Interviewer: How does a binder grip a surface where lysines and arginines sit among small polar groups and hydrophobic patches? That is the problem posed by this site on a MarR-family DNA-binding transcriptional regulator from Halanaerobiales.

Target: MNLNQEIMNLNKETRDIDNLIRDINKYLVQFTKRNLKKNGLTMPRFKVLWNIKKNQPVNMSFLHKKMYMANSTLTVIVDKLVDEKFVKRYRSPEDRRVVLLELTESGDKLLCKMIYVRQSFLEKALIDLDLQEQDEVIESISSVRNNLEGLLKKGDDVDECR

Starting minibinder: MPAFTKEHPGYAKLFNIIVGNLEELKENEYLTEEEKEEAQEVIEELQEEKTFKEAFIKANEFVQEVADYPDVQPIVESMLEIEKQMLEIEKELQ

A model of the two together, with the target as the first chain:
């Protein structure tokens, strides 16, 4: 109740967009977790597989920087994925001191299956939008994302000047 | 080489922060009722862990399971700070 006064100082469209983003994220997370569970995965294991796929071969230092996750937890997750043969760990041919991670064939297949499942759910949510309307959603979301990225960069530039 | 266990004077303080974080998750409007029940189960399971590291990892696996929900980020940050303090204590025990 006390927060209602401050929220009402923003325009209605900003408040509506914020609430919609939070709700959409909630439903995508809930659906994804339900289907991960059916396939023996957790959300953090899924995110580790996806980050390895996007950037492989990678080392643990890269994953630590990329993922906002306690190092002890990340290590346990990677060790479990290696034990389950979804991730392979090997020494770099170019520098044997460097240990690299990649998905195995089975890890890649599992990851691709779960990405497909998640995106198919989203596609069903778009069924009432024709192609033009879908393009308009893409344009609007892209503009908001780009503007947010720019505002964060301007904050860095302003801090450096001060 | 002694482990960071309940006998250490720093254990209870950090453990209580972990439990407080999990209790706060039970109040998050975006967690499902099943996820709130899971948080309670984790709280109970932590009592049985033998080392702080085992308790931390179990709790943090749950926090990471729900980390993408709105309003969970401050709890993720709290867990990162707890890990930092855990590692400092473990280094001292070496």
């Amino acid at each position: 109740m006390n927060l209602n006064q401050e929220i009402m100082n923003l325009n209605k469209e900003t408040r509506d967009i914020d609430n919609l983003i939070r709700d959409i994220n909630k439903y995508l997370v809930q659906f994804t977790k339900r289907n991960l569970k059916k396939n023996g995965l957790t959300m953090p294991r899924f995110k580790v597989l996806w980050n390895i796929k996007k950037n492989q071969p990678v080392n643990m230092s890269f994953l630590h920087k990329k993922m906002y996750m306690a190092n002890s937890t990340l290590t346990v997750i990677v060790d479990k994925l290696v034990d389950e043969k979804f991730v392979k760990r090997y020494r770099s041919p170019e520098d044997r001191r460097v240990v690299l991670l990649e998905l195995t064939e089975s890890g890649d297949k599992l990851l691709c299956k779960m990405i497909y499942v998640r995106q198919s759910f989203l596609e069903k949510a778009l069924i009432d939008l024709d192609l033009q309307e879908q393009d308009e959603v893409i344009e609007s979301i892209s503009s908001v994302r780009n503007n947010l990225e720019g505002l964060l960069k301007k904050g860095d530039d302003v801090d450096e000047c001060r | 080489m002694p482990a960071f266990t309940k006998e250490h004077p720093g254990y209870a303080k950090l453990f209580n922060i972990i439990v407080g974080n999990l209790e706060e998750l039970k109040e998050n409007e975006y967690l499902t009722e099943e996820e709130k029940e899971e948080a309670q189960e984790v709280i109970e399971e932590l009592q049985e862990e033998k080392t702080f590291k085992e308790a931390f990892i179990k709790a943090n696996e749950f926090v990471q399971e729900v980390a993408d929900y709105p309003d969970v980020q401050p709890i993720v940050e709290s867990m990162l700070e707890i890990e930092k303090q855990m590692l400092e204590i473990e280094k001292e025990l070496q």

Designer: It has to match charge and shape together. All structures and binding outcomes here are predictions from a modeled interface, not measurements.

Interviewer: The starting design is the current lead. What about binder mutations N60->S/E65->F? N60 hydrogen-bonds to target T73, while E65 pairs with target K33 and bonds to M43's backbone.

Designer: Predicted binding is weaker. S60 keeps its bond and F65 still touches K33, but the salt bridge and M43 bond vanish, which may explain the loss.

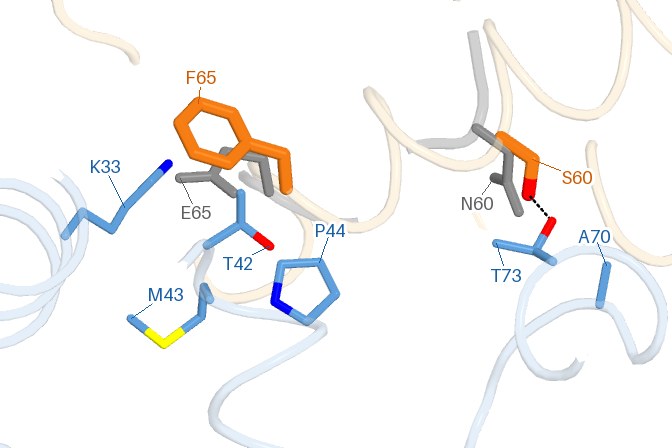
E65->F/N60->S near target K33, M43 and T73, with old side chains gray, new ones orange and target residues blue. Dashes in these pictures mark polar contacts in a single prediction; the text goes by what most predictions agree on, which may be fewer bonds.

Interviewer: And E61->Q/E83->L? E61 pairs with target K80, and E83 hydrogen-bonds to target N71 and S72.

Designer: That is predicted to weaken binding greatly. The binder cannot be placed reliably, so I can only infer that these polar contacts are missed.

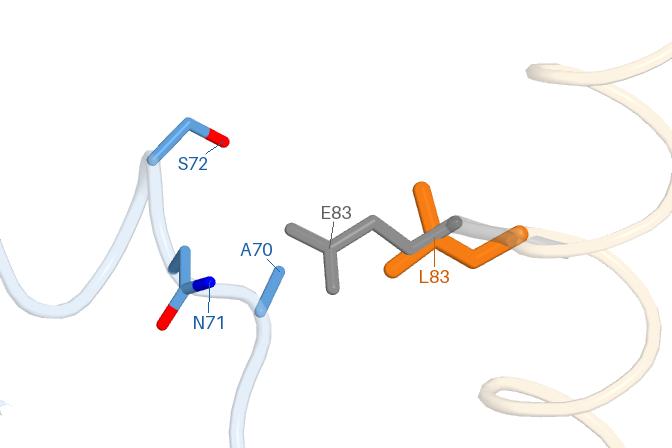
E83->L beside target A70, N71 and S72.

Interviewer: I57->L/E83->A changes that glutamate again, along with an isoleucine resting on target S72 and V76.

Designer: It is computed to be unfavorable. L57 keeps those neighbors, but A83 only grazes target A70, and binder E61 loses its salt bridge. The missing hydrogen bonds at 83 are a likely cause.

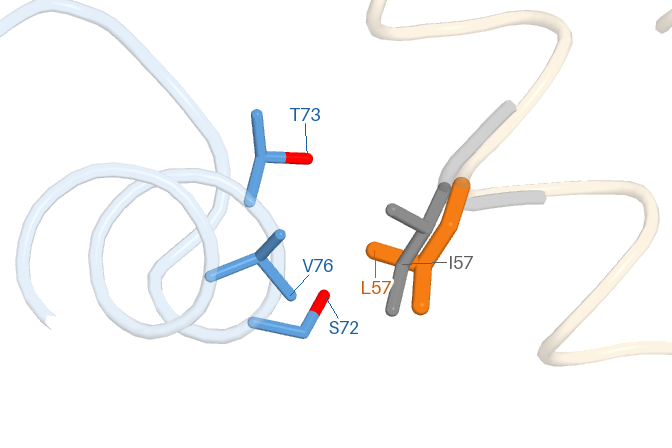
I57->L beside target S72, T73 and V76.

Interviewer: What of D68->E/Y69->A/E83->L? Besides E83, this alters a binder loop where D68 contacts target N25 and K47, and Y69 lies against target K26, V29 and Q30.

Designer: Predicted binding is far weaker. No dependable arrangement emerges, and the loop's contribution cannot be separated from that of E83.

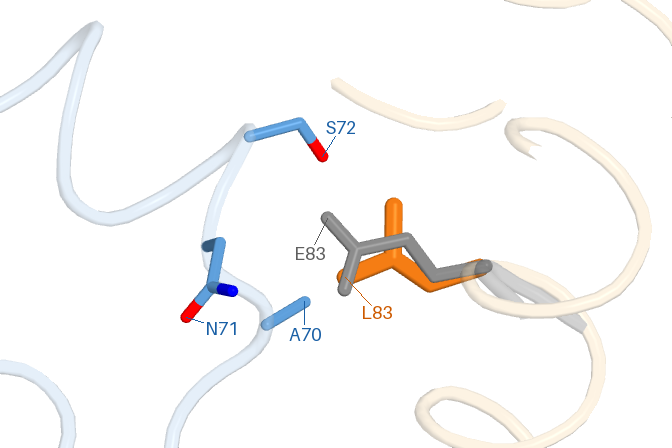
E83->L laid onto the earlier design's pose, near target A70, N71 and S72.

Interviewer: How about Q64->M/E77->F? Q64 sits against target P44 and M69, and E77 against target Y68.

Designer: The pair is predicted to strengthen binding and becomes the current lead. Both keep their partners, although some contacts elsewhere lapse. Nonpolar side chains may suit this patch, but neither mutation can be credited alone.

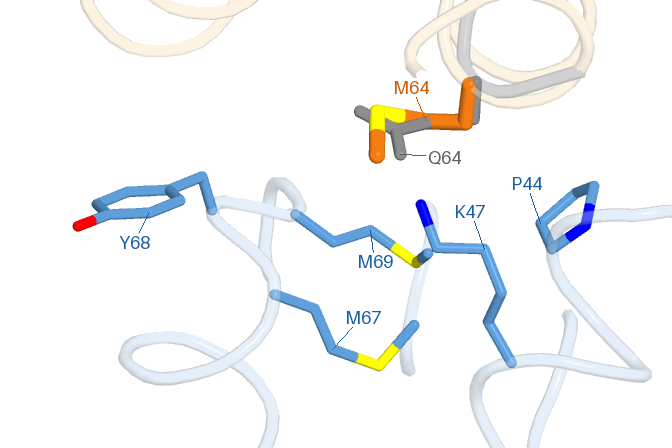
Q64->M among target P44, Y68 and M69.

Interviewer: On that background, E34->L/P70->I? E34 forms a salt bridge with target K37, and P70 touches target R22.

Designer: This is predicted to destabilize the complex severely. Without a trustworthy structure, a lost charge pair and a reshaped loop remain guesses.

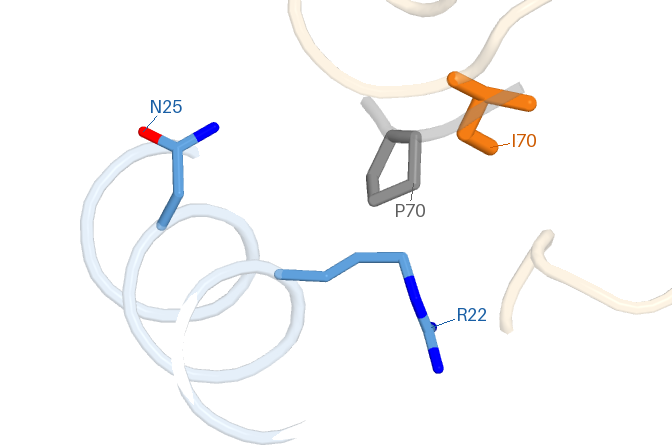
P70->I near target R22 and N25.

Interviewer: And N60->L/L80->V? N60 bonds to target T73, while L80 covers target Y68, M69 and A70.

Designer: It is computed to be very unfavorable, and the binder's placement is uncertain. Leucine's side chain cannot hydrogen-bond and valine has less reach, so either could contribute.

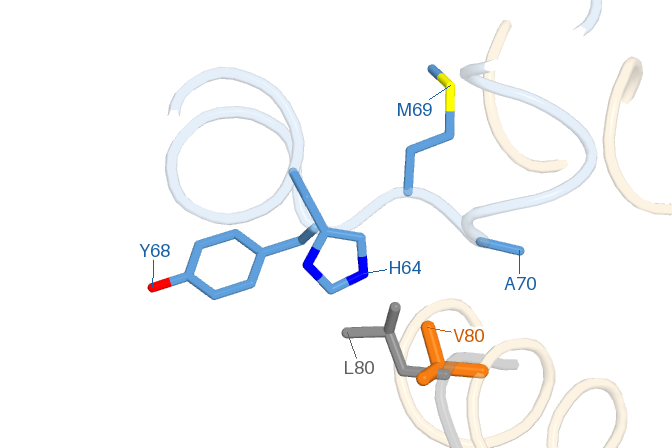
L80->V beside target Y68, M69 and A70.

Interviewer: What about F56->M/E65->Y/Q73->M? Their present partners include target A70, K33 and, faintly, Y68, respectively.

Designer: Predicted binding is much weaker. M73 settles against Y68, but M56 merely brushes target S72, and Y65 loses the salt bridge and the bond to target M43. Those losses probably outweigh the added packing.

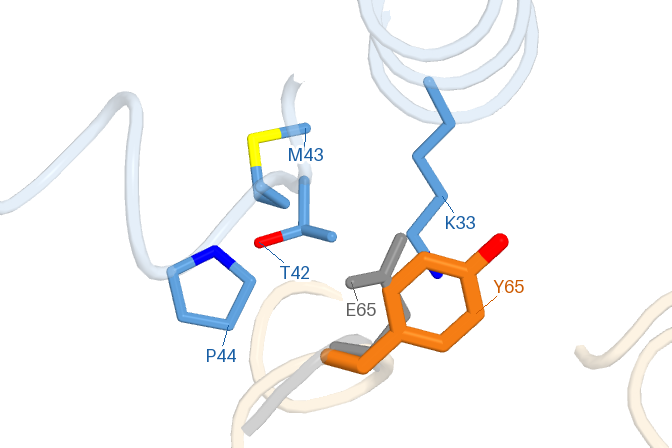
E65->Y near target K33, M43 and P44.

Interviewer: Take E34->R/E35->G/L80->I. The glutamates pair with target K37 and K33, and L80 spans target Y68 through A70.

Designer: That is predicted to be very harmful. Neither R34 nor G35 holds a lasting contact, and I80 touches only target M69. Removing acids opposite lysines seems a likely cost, and glycine may loosen the helix.

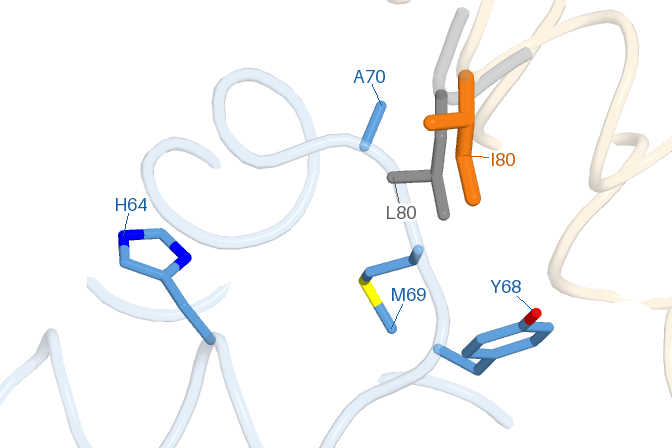
L80->I beside target Y68, M69 and A70.

Interviewer: What happens with N60->D/M64->Q? N60 bonds to target T73, and M64 rests on target P44 and M69.

Designer: It is predicted to stabilize the complex, so the current lead now carries D60 and F77, with Q64 restored. D60 both bonds to and presses against T73, while Q64 bonds to target Y68's backbone. Either could help, and the methionine appears dispensable.

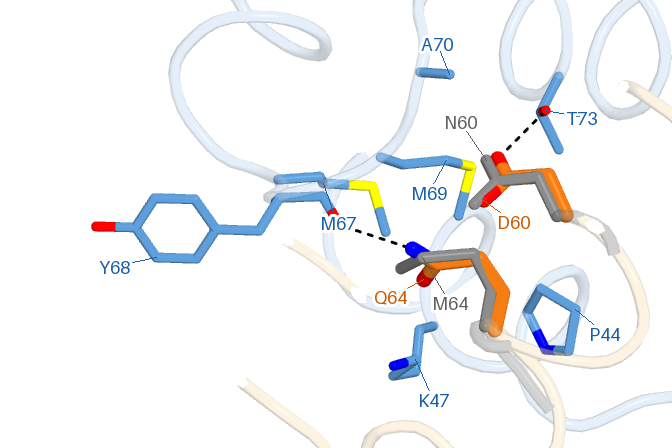
M64->Q/N60->D near target P44, Y68, M69 and T73.

Interviewer: And E65->W/L80->V? E65 still engages target K33 and M43, while L80 now touches target M69 and A70.

Designer: These are predicted to weaken binding sharply. W65 spreads across target K33, K37, T42 and M43, and V80 shifts to target Y68 and M69. Broad aromatic contact apparently makes a poor substitute for the acid, though valine may share the blame.

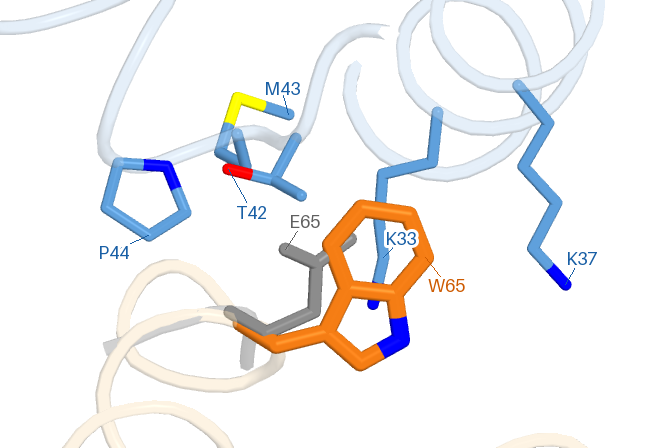
E65->W among target K33, K37, T42 and M43.

Interviewer: D60->T/L80->W changes the same leucine, plus the aspartate bonded to target T73.

Designer: The combination is computed to be strongly unfavorable. T60 loses the hydrogen bond. W80 reaches target Y68 while binder F77 loses touch with it, which suggests crowding.

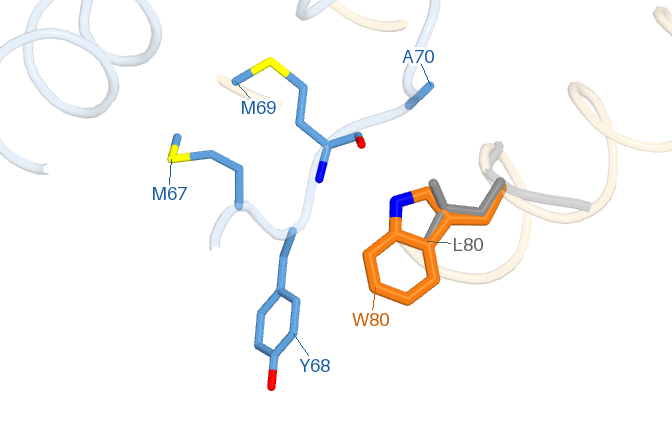
L80->W beside target Y68, M69 and A70.

Interviewer: What about Q64->E/F77->E? Q64 bonds to target Y68's backbone, and F77 leans on that same tyrosine.

Designer: Predicted binding is about the same, so the current lead stays. E64 trades the backbone bond for a salt bridge to target K47, and E77 still touches Y68. Gains and losses may cancel.

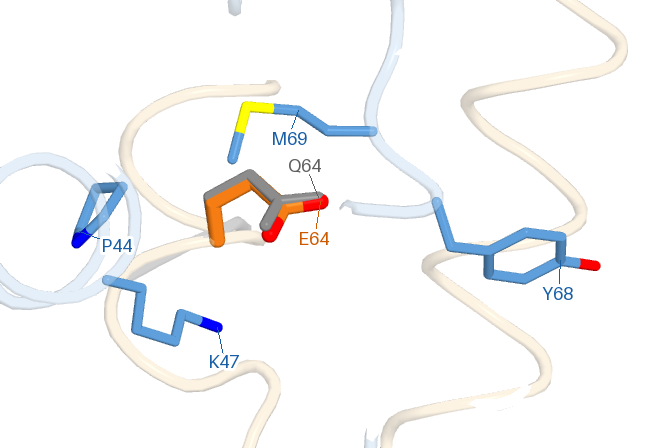
Q64->E near target P44, K47 and Y68.

Interviewer: And D68->N/Y69->N? D68 pairs with target K47, and Y69 lies along target K26, V29 and Q30.

Designer: This trial is predicted to be harmful. N68 touches only V29, N69 finds no stable partner, and binder P70 leaves target R22. The loop probably relies on its charge, its ring, or both.

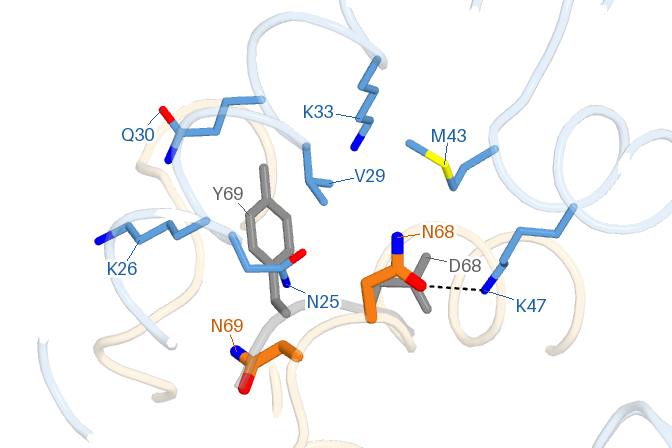
D68->N/Y69->N near target K26, V29, Q30 and K47.

Interviewer: How does E65->F/E83->M fare? E65 bonds to target K33 and M43, and E83 to target N71 and S72.

Designer: Predicted binding is far weaker, with no reliable bound geometry. Neither new side chain can reproduce a carboxylate's bonding, which is a plausible reason.

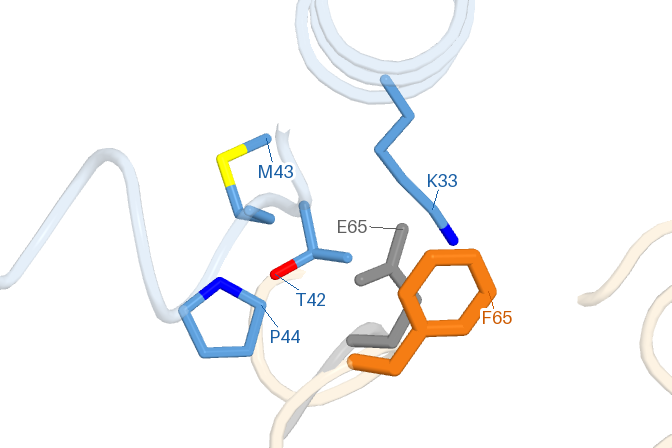
E65->F near target K33, M43 and P44.

Interviewer: What about E35->D/E65->D/L80->I? Both glutamates pair with target K33, and L80 touches target M69 and A70.

Designer: This is predicted to be helpful and becomes the current lead. Both aspartates keep their salt bridges, D65 retains the bond to target M43, and binder E38 joins them at K33. I80 touches only M69. Shorter acids may fit better around the lysine, though no mutation is isolated.

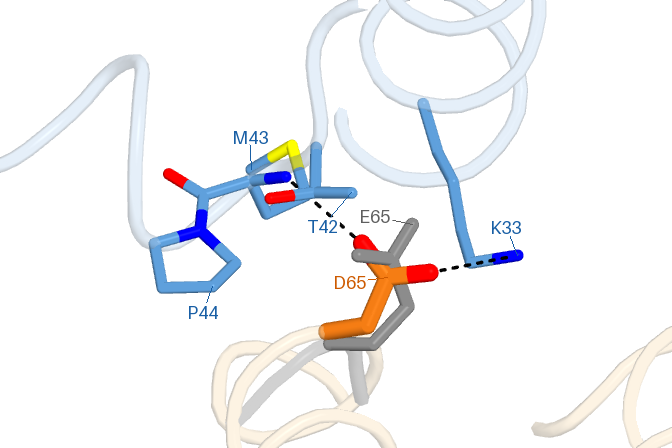
E65->D near target K33, M43 and P44.

Interviewer: Which design is best overall?

Designer: That one, with predicted binding far stronger than at the start. It carries E35->D/N60->D/E65->D/E77->F/L80->I.

Final sequence: MPAFTKEHPGYAKLFNIIVGNLEELKENEYLTEEDKEEAQEVIEELQEEKTFKEAFIKADEFVQDVADYPDVQPIVFSMIEIEKQMLEIEKELQ

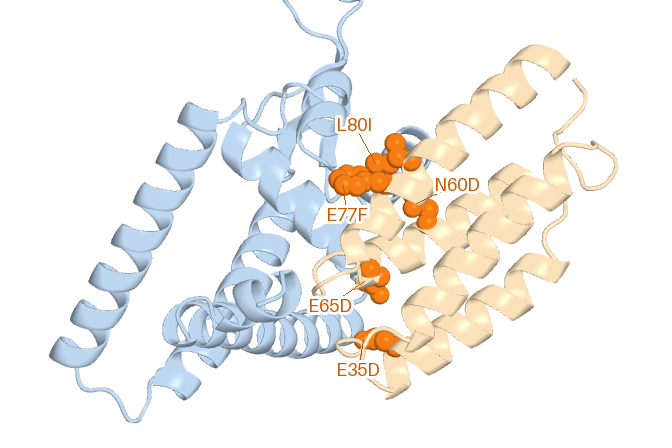
The final complex, with the target pale blue, the binder pale orange and side chains changed from the start as orange spheres.

Interviewer: So what does this target want from a binder?

Designer: The predictions favor acids facing its lysines: binder position 34 at target K37, positions 35, 38 and 65 at K33, and position 68 at K47. They also favor hydrogen-bond acceptors, with binder D65 at target M43's backbone, E83 at target N71 and S72, and D60 at target T73.

For packing, they favor keeping binder Y69 against the target helix and a medium-sized aliphatic residue at 80 against target M69, although isoleucine there appears in both a gain and a loss. Binder positions 64 and 77 look more permissive.

Because the mutations come in groups, these preferences are inferences. Still, the predictions argue against aromatics at 65, nonpolar residues at 83, valine or tryptophan at 80, and stripping the acids from 34 and 35.